The target is a bacterial protein containing an L,D-transpeptidase catalytic domain. The site is a mostly looped stretch that runs into a short strand, together with a few residues from elsewhere in the chain. The binder is a 124-residue nanobody.

Target sequence: MNLGRKGLGWGRGLHGLALGAGPVKREGDGRAPAGIFAVGPGFAEDPAGVGAAHIPVRLVDGGLVCVDDLASAHYNELLEKSGETDWKSAETMLRPDGQYRMGAFVQHNVSPKAPGGGSCIFLHIWAGKGMGTAGCTSMAPENLLAVLRWLDAGKRPVLVQLTRRDYARLRSAWRLPELRQ

Starting nanobody: QVKLEESGGGLVQAGGSLRLSCAASERSLSRYYMAWFRQAPGAEREFVAVISLSTGSAYYADSVKGRFTISRDNAKVTVYLQMNNLKREDTAVYFCAVAREWGRVETTASYDYWGQGTQVTVSS

Predicted structure:
Amino acid sequence: MNLGRKGLGWGRGLHGLALGAGPVKREGDGRAPAGIFAVGPGFAEDPAGVGAAHIPVRLVDGGLVCVDDLASAHYNELLEKSGETDWKSAETMLRPDGQYRMGAFVQHNVSPKAPGGGSCIFLHIWAGKGMGTAGCTSMAPENLLAVLRWLDAGKRPVLVQLTRRDYARLRSAWRLPELRQ
Amino acid sequence: QVKLEESGGGLVQAGGSLRLSCAASERSLSRYYMAWFRQAPGAEREFVAVISLSTGSAYYADSVKGRFTISRDNAKVTVYLQMNNLKREDTAVYFCAVAREWGRVETTASYDYWGQGTQVTVSS
Repeated sequence: MNLGRKGLGWGRGLHGLALGAGPVKREGDGRAPAGIFAVGPGFAEDPAGVGAAHIPVRLVDGGLVCVDDLASAHYNELLEKSGETDWKSAETMLRPDGQYRMGAFVQHNVSPKAPGGGSCIFLHIWAGKGMGTAGCTSMAPENLLAVLRWLDAGKRPVLVQLTRRDYARLRSAWRLPELRQ
Repeated sequence: QVKLEESGGGLVQAGGSLRLSCAASERSLSRYYMAWFRQAPGAEREFVAVISLSTGSAYYADSVKGRFTISRDNAKVTVYLQMNNLKREDTAVYFCAVAREWGRVETTASYDYWGQGTQVTVSS
């Protein structure tokens, strides 16, 4: 599993207040978000190929985008283009390199949004083992498929991304499970 | 609205075969998913199979896997259910349904449009 090439930065998720030393995630900083985040919807070029899923899985076609323009009312939204748009930039989800053949939206900076706090963070297929991302979390296709099949919207699944040091420090306050050896 | 019309139901002997069709009135369904459900007397609707109209990939309930095949004809906006090696427990009203989004595809709540159903009766 690969994270942002510059490590972690404190994200905006389900976790509460301030968070200790270390950088706060910003747009374009090359950091994956640290904290606790809801996960979903899923997305795939062939949602039926995921099989049984317990979260919505969006179809990745030429019209699916994630808006990363800070000035847009749709900033940090995964949506199908229709009609007029108010953004000057968006990430096209249909990629020739197949990294978004399947994935899931990590709900960093979604409610409320802070402009410039970072956008369009996914779990997705890695470019290769050991290859850092621009801010997403990436993994081998078989591991991601297992995650997509495991996710259940009715059970409030979350992603916890923390260094081991921060996990230990926050475990009691955030009611996190003990790490196994 | 999308109208769905099932056909091809009837009476068949155990071990026999039957092919159901479901024609949709709407041609703009290429991004969507079409499924078959069935309902035996006194039971809730049970998922049978679903196919992606965009990719042709299919997903089946365990009870029918290997015996039933779902297929599509996008030019006619029609899906088919080929049912082989029929058993008495396959007796049900078979319904066609459309979902606009993948997720919980075995659950009736995921489907936006439904046909009226076609009866399949498997005799011993």

Every structure and binding outcome here is computed, and none is measured. Numbering is sequential along each chain and follows no antibody scheme. Each candidate carries swaps in the binder and is compared with the reference, the best design so far, which is initially the starting nanobody.

## Candidate 1: CDR2 and CDR3

The T55→V + V105→P variant is predicted to bind far less avidly than the reference. Valine still touches target D46 but lacks the hydroxyl through which threonine hydrogen-bonds to it. Proline adds a contact with target A52. The lost bond may matter in this background, though the swaps are not separated.

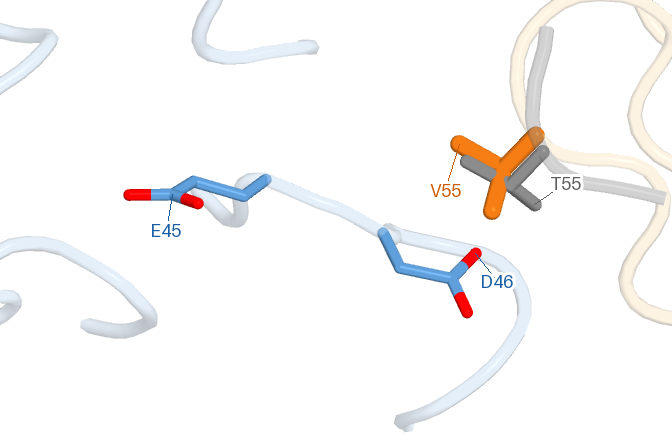
T55→V beside target E45 and D46, with the old side chain gray, the new one orange and target residues blue. Only one of the repeated predictions is pictured each time, with dashes for its possible hydrogen bonds; the text goes by what most predictions agree on, which may be fewer bonds.

## Candidate 2: CDR1 and CDR2

With R31→G + Y33→L + T55→I + Y59→I installed, the binder is expected to be far inferior. No reliable placement emerges. Glycine cannot replace arginine's salt bridges to target D61 and E80, isoleucine cannot hydrogen-bond to D46, and the rings against target P47 and A52 are gone.

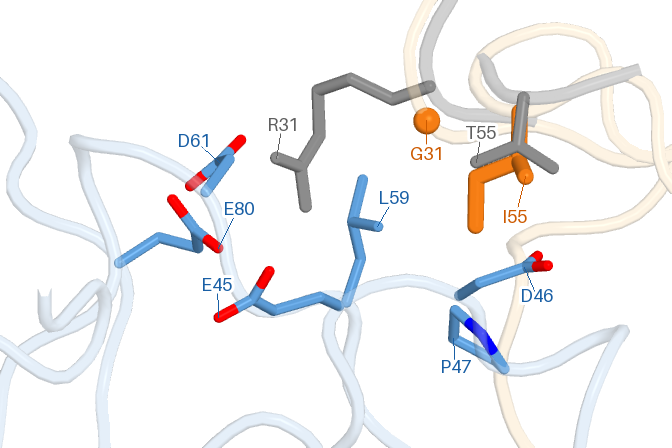
T55→I and R31→G, overlaid on the earlier pose, near target D46, L59, D61 and E80.

## Candidate 3: lysines, arginine and phenylalanine

Against the reference, R31→K + Y33→R + S57→F + Y59→K sharply lowers predicted affinity. The binding mode becomes uncertain. Lysine keeps the charge at binder position 31, but both tyrosine swaps put charges where rings met nonpolar target P47 and A52. Phenylalanine also removes serine's hydrogen bond to target D46.

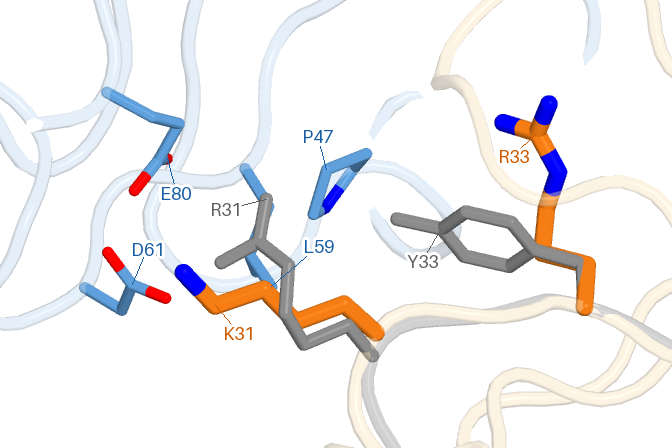
R31→K and Y33→R, overlaid on the earlier pose, near target P47, L59, D61 and E80.

## Candidate 4: positions 33 and 55

The Y33→W + T55→P variant is likely to bind much more weakly. Its position on the target is unresolved. Tryptophan may be too large for tyrosine's place against target P47, while proline gives up the hydrogen bond to D46 and constrains the CDR2 backbone.

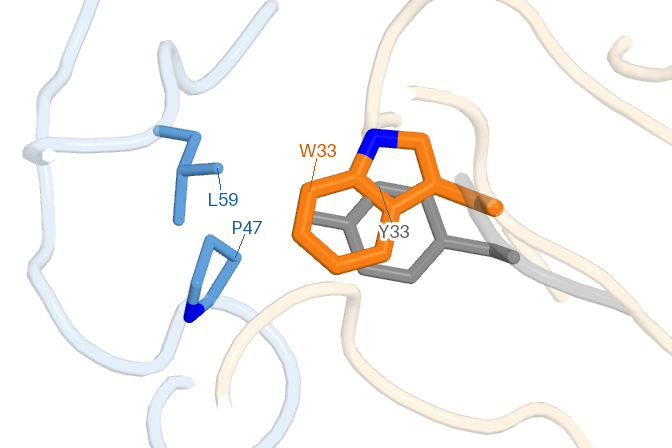
Y33→W with target P47 and L59.

## Candidate 5: positions 57 and 103

With S57→N + G103→P, the modelled binder is far poorer. It has no dependable pose. Asparagine may not reproduce serine's short hydrogen bond to target D46. Glycine only grazes target A53, I55 and P56, but proline could distort its neighbors, binder W102 and R104, which both bond to the target backbone.

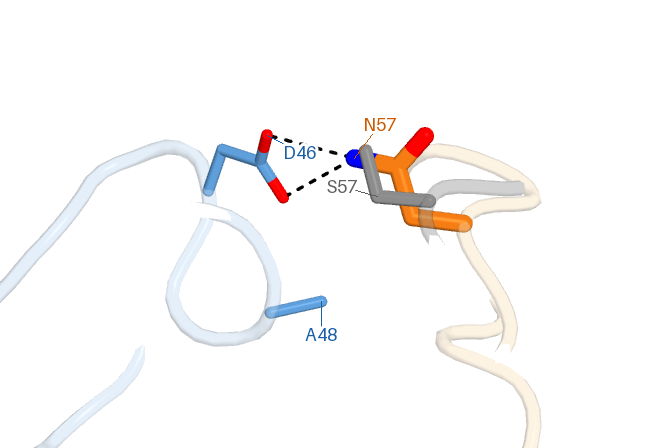
S57→N with target D46 and A48.

## Candidate 6: across the CDRs

R31→A + S52→Y + W102→V + G103→F greatly reduces computed affinity. The complex is poorly defined. Binder W102 lies against target P47, A48, G51 and V57 and hydrogen-bonds to the P47 and G51 backbone, a role valine cannot fill. The salt bridges of binder R31 also go, so the result says little about either new ring.

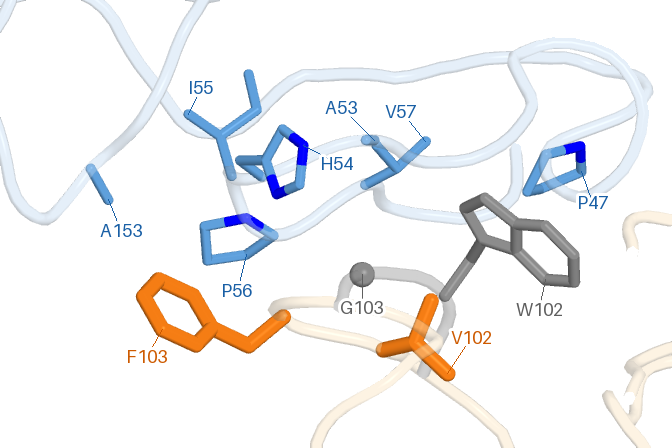
W102→V and G103→F with target P47, H54, I55, P56 and V57.

## Candidate 7: positions 52 and 104

The S52→R + R104→Y variant is expected to bind far less tightly. No trustworthy arrangement appears. Tyrosine cannot keep binder R104's salt bridge to target D152, and arginine may crowd the spot where serine just brushes target A48.

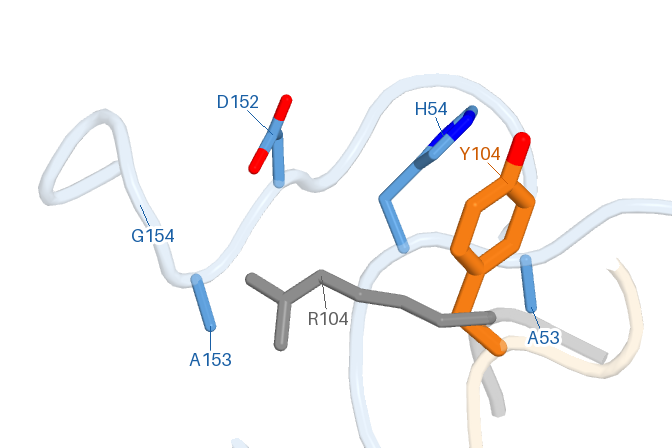
R104→Y, overlaid on the earlier pose, near target A53, H54 and D152.

## Candidate 8: leucine, alanines and threonine

With R31→L + S54→A + G103→A + R104→T, the binder is predicted to be much worse. Its placement is unclear. The alanines replace residues that scarcely meet the target. Losing the arginines, and their pairing with target D61, E80 and D152, seems the likelier cause.

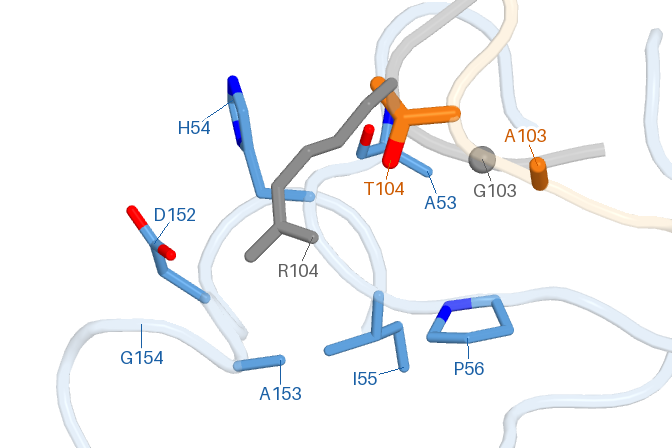
R104→T and G103→A, overlaid on the earlier pose, near target H54, I55, P56 and D152.

## Candidate 9: positions 32 and 103

Relative to the reference, Y32→H + G103→Y raises predicted affinity. Where glycine offered almost no surface, tyrosine lays a broad ring against target H54, I55 and P56. Binder position 32 has no lasting target contact before or after. The new ring is thus the plausible explanation, although it is not tested alone. Both swaps carry forward into the new reference.

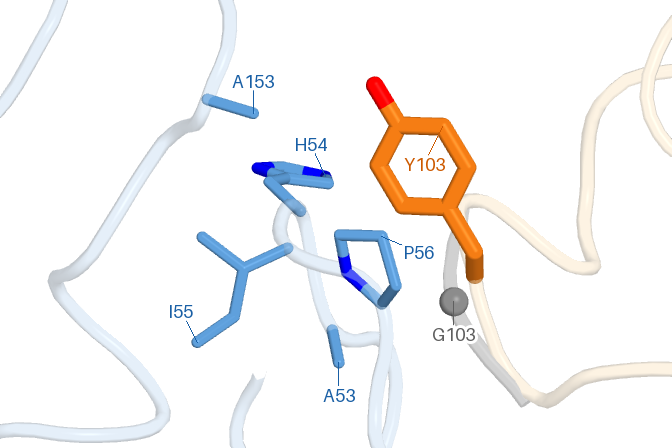
G103→Y with target A53, H54, I55 and P56.

## Candidate 10: positions 102 and 104

The W102→M + R104→T variant is likely to bind far less avidly than the new reference. The pose becomes unreliable. Methionine is hydrophobic but lacks tryptophan's flat ring and NH donor, which suit the surface around target P47 and G51. Threonine forfeits the salt bridge to target D152.

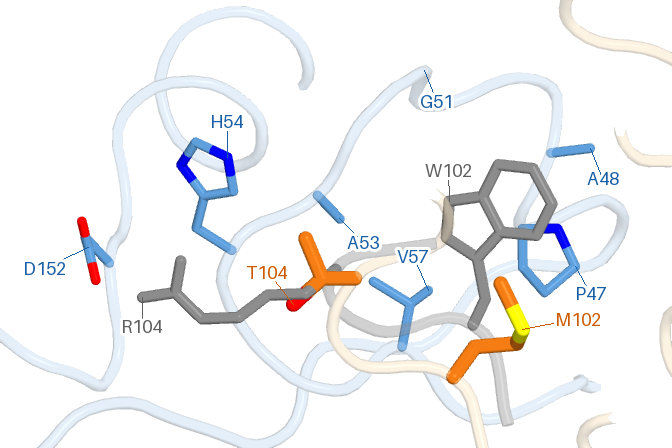
W102→M and R104→T, overlaid on the earlier pose, near target P47, G51, H54 and D152.

## Candidate 11: proline, aspartate, leucine and tyrosine

With R31→P + S57→D + Y59→L + W102→Y, the binder is computed to be far inferior. It finds no settled position. Proline removes the salt bridges to target D61 and E80, and aspartate puts a negative charge beside D46. With these other changes present, tyrosine's ability to stand in for tryptophan cannot be judged.

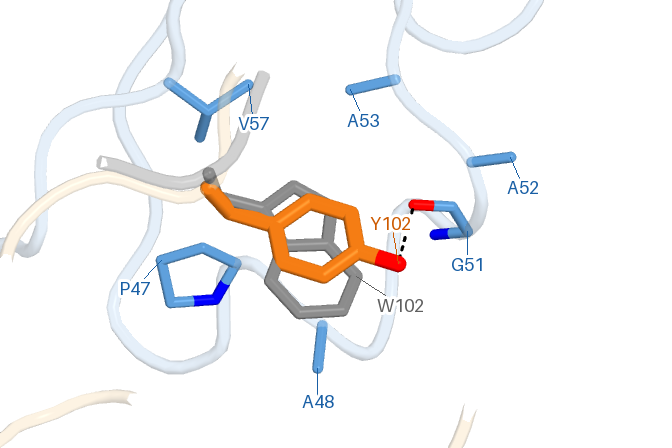
W102→Y with target P47, A48, G51 and V57.

## Candidate 12: positions 55 and 105

On the current reference, T55→V + V105→P leaves predicted affinity about level. As in candidate 1, the hydrogen bond to target D46 goes and proline meets target A52, so these contacts do not explain the different outcome. Perhaps the added packing of binder Y103 makes that bond dispensable. A swap's effect can depend on its background. The reference stays unchanged.

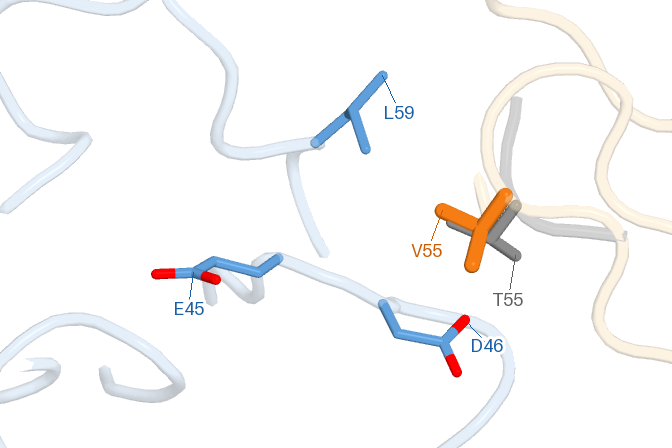
T55→V with target E45, D46 and L59.

## Candidate 13: positions 54, 55, 99 and 105

The S54→A + T55→V + A99→M + V105→P variant is predicted to bind more avidly than the reference. Valine and proline behave as in candidate 12, which points to the other swaps, singly or together. Alanine keeps serine's contact with target L59 and may suit that nonpolar side chain better.

Methionine makes no steady contact but could support CDR3, whose E101 regains a salt bridge to target R58 that was present at the start. All four swaps join the reference.

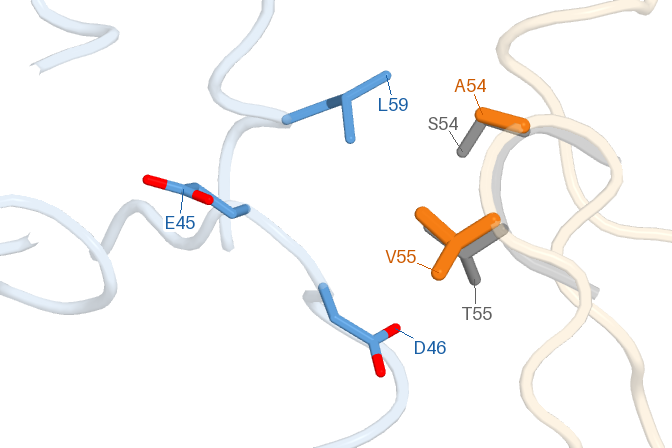
T55→V and S54→A with target E45, D46 and L59.

## Candidate 14: positions 54, 55, 101 and 105

With A54→S + V55→F + E101→D + P105→I, the binder is expected to be much poorer. Aspartate keeps glutamate's charge but appears too short, losing the salt bridge to target R58 and the contact with P56. Serine only skims target L59. Phenylalanine reaches target E45 as well as D46, and isoleucine still meets A52, evidently without compensating.

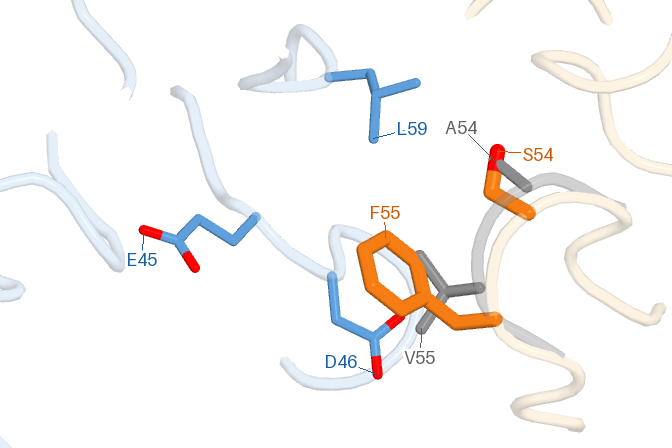
V55→F and A54→S with target E45, D46 and L59.

## Candidate 15: positions 30, 55, 99 and 109

S30→R + V55→G + M99→A + A109→S lowers modelled affinity. Glycine loses valine's contact with target D46, although binder S57 gains a backbone hydrogen bond there and touches target A48. The other swapped positions stay clear of the target. The salt bridge from binder E101 to target R58 disappears, consistent with an indirect role for M99 but no proof of one.

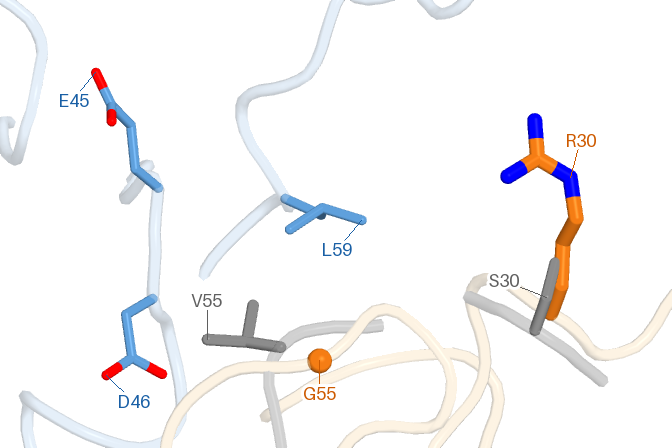
V55→G and S30→R with target E45, D46 and L59.

## Candidate 16: positions 54, 55, 103 and 105

The A54→M + V55→L + Y103→V + P105→Y variant is likely to bind far more weakly. The contacts do not readily explain this. The first three swaps keep their target partners, the new tyrosine meets target G51 instead of A52, and binder Y59 and R104 even gain hydrogen bonds. Valine may cover target H54, I55 and P56 less fully than a ring does.

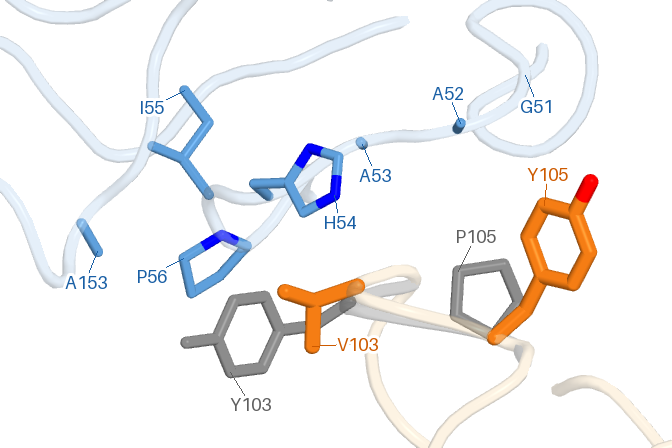
Y103→V and P105→Y with target G51, A52, H54, I55 and P56.

## Candidate 17: positions 103 and 106

With Y103→L + E106→F, the predicted binder is far inferior. No convincing pose remains. Leucine may fit target H54, I55 and P56 less well than tyrosine. Glycine once allowed a pose there, however, so phenylalanine, replacing a glutamate that grazes target A52, may also be disruptive.

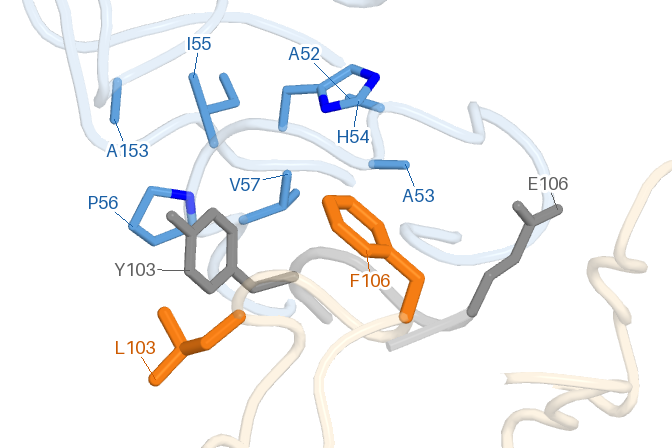
Y103→L and E106→F with target A52, H54, I55 and P56.

## Candidate 18: positions 31 and 102

Against the reference, R31→E + W102→L steeply lowers computed affinity. The binding geometry is uncertain. Glutamate would face like charges at target D61 and E80, and leucine lacks tryptophan's breadth and side-chain hydrogen bonding. Either could be enough.

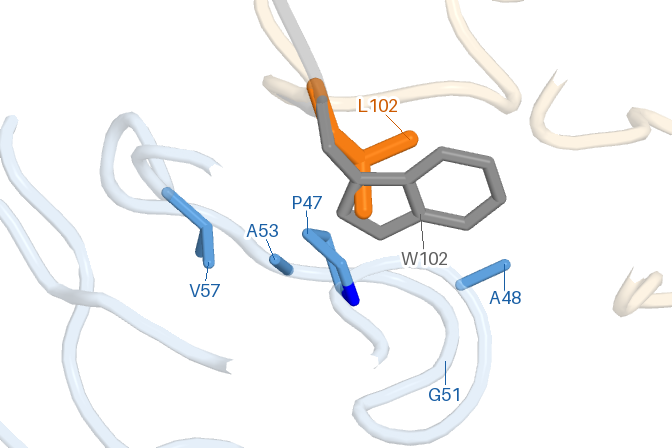
W102→L with target P47, A48, G51 and V57.

## What the predictions favor

The best design is candidate 13, carrying Y32→H + S54→A + T55→V + A99→M + G103→Y + V105→P. It has a confidently modelled interface and is predicted to bind far better than the start.

Final nanobody: QVKLEESGGGLVQAGGSLRLSCAASERSLSRHYMAWFRQAPGAEREFVAVISLAVGSAYYADSVKGRFTISRDNAKVTVYLQMNNLKREDTAVYFCAVMREWYRPETTASYDYWGQGTQVTVSS

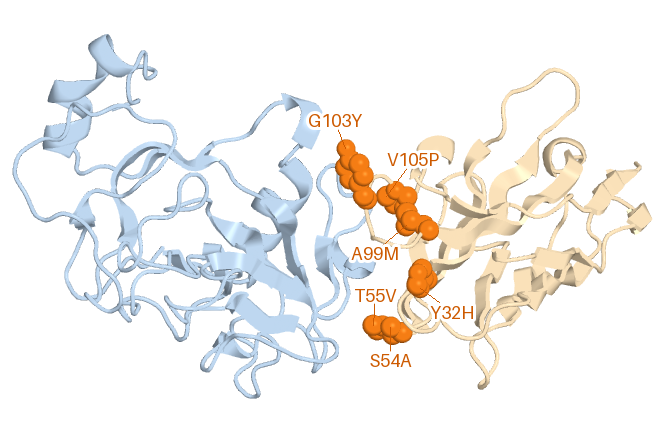
The final complex, with the target pale blue, the binder pale orange and side chains that differ from the start as orange spheres.

The predictions favor a CDR3 that combines aromatic packing with backbone hydrogen bonds. Binder W102 covers target P47, A48, G51 and V57, while Y103 covers H54, I55 and P56. Binder W102 and R104 also pair backbone to backbone with target V57 and A53, respectively.

Around this core, they favor long, complementary charged side chains: binder R31 for target D61 and E80, binder E101 for target R58, and binder R104 for target D152. The binder's Y33 and Y59 supply rings against target P47 and A52, and its S57 offers a hydroxyl to D46. Compact nonpolar residues suit binder positions 54, 55 and 105 in the final background, where M99 may help indirectly.

Since swaps always come in groups, advice on any single position is an inference. The predictions argue against replacing binder R31, W102 or R104, shortening E101, trading Y103 for an aliphatic residue, or adding bulk to CDR2.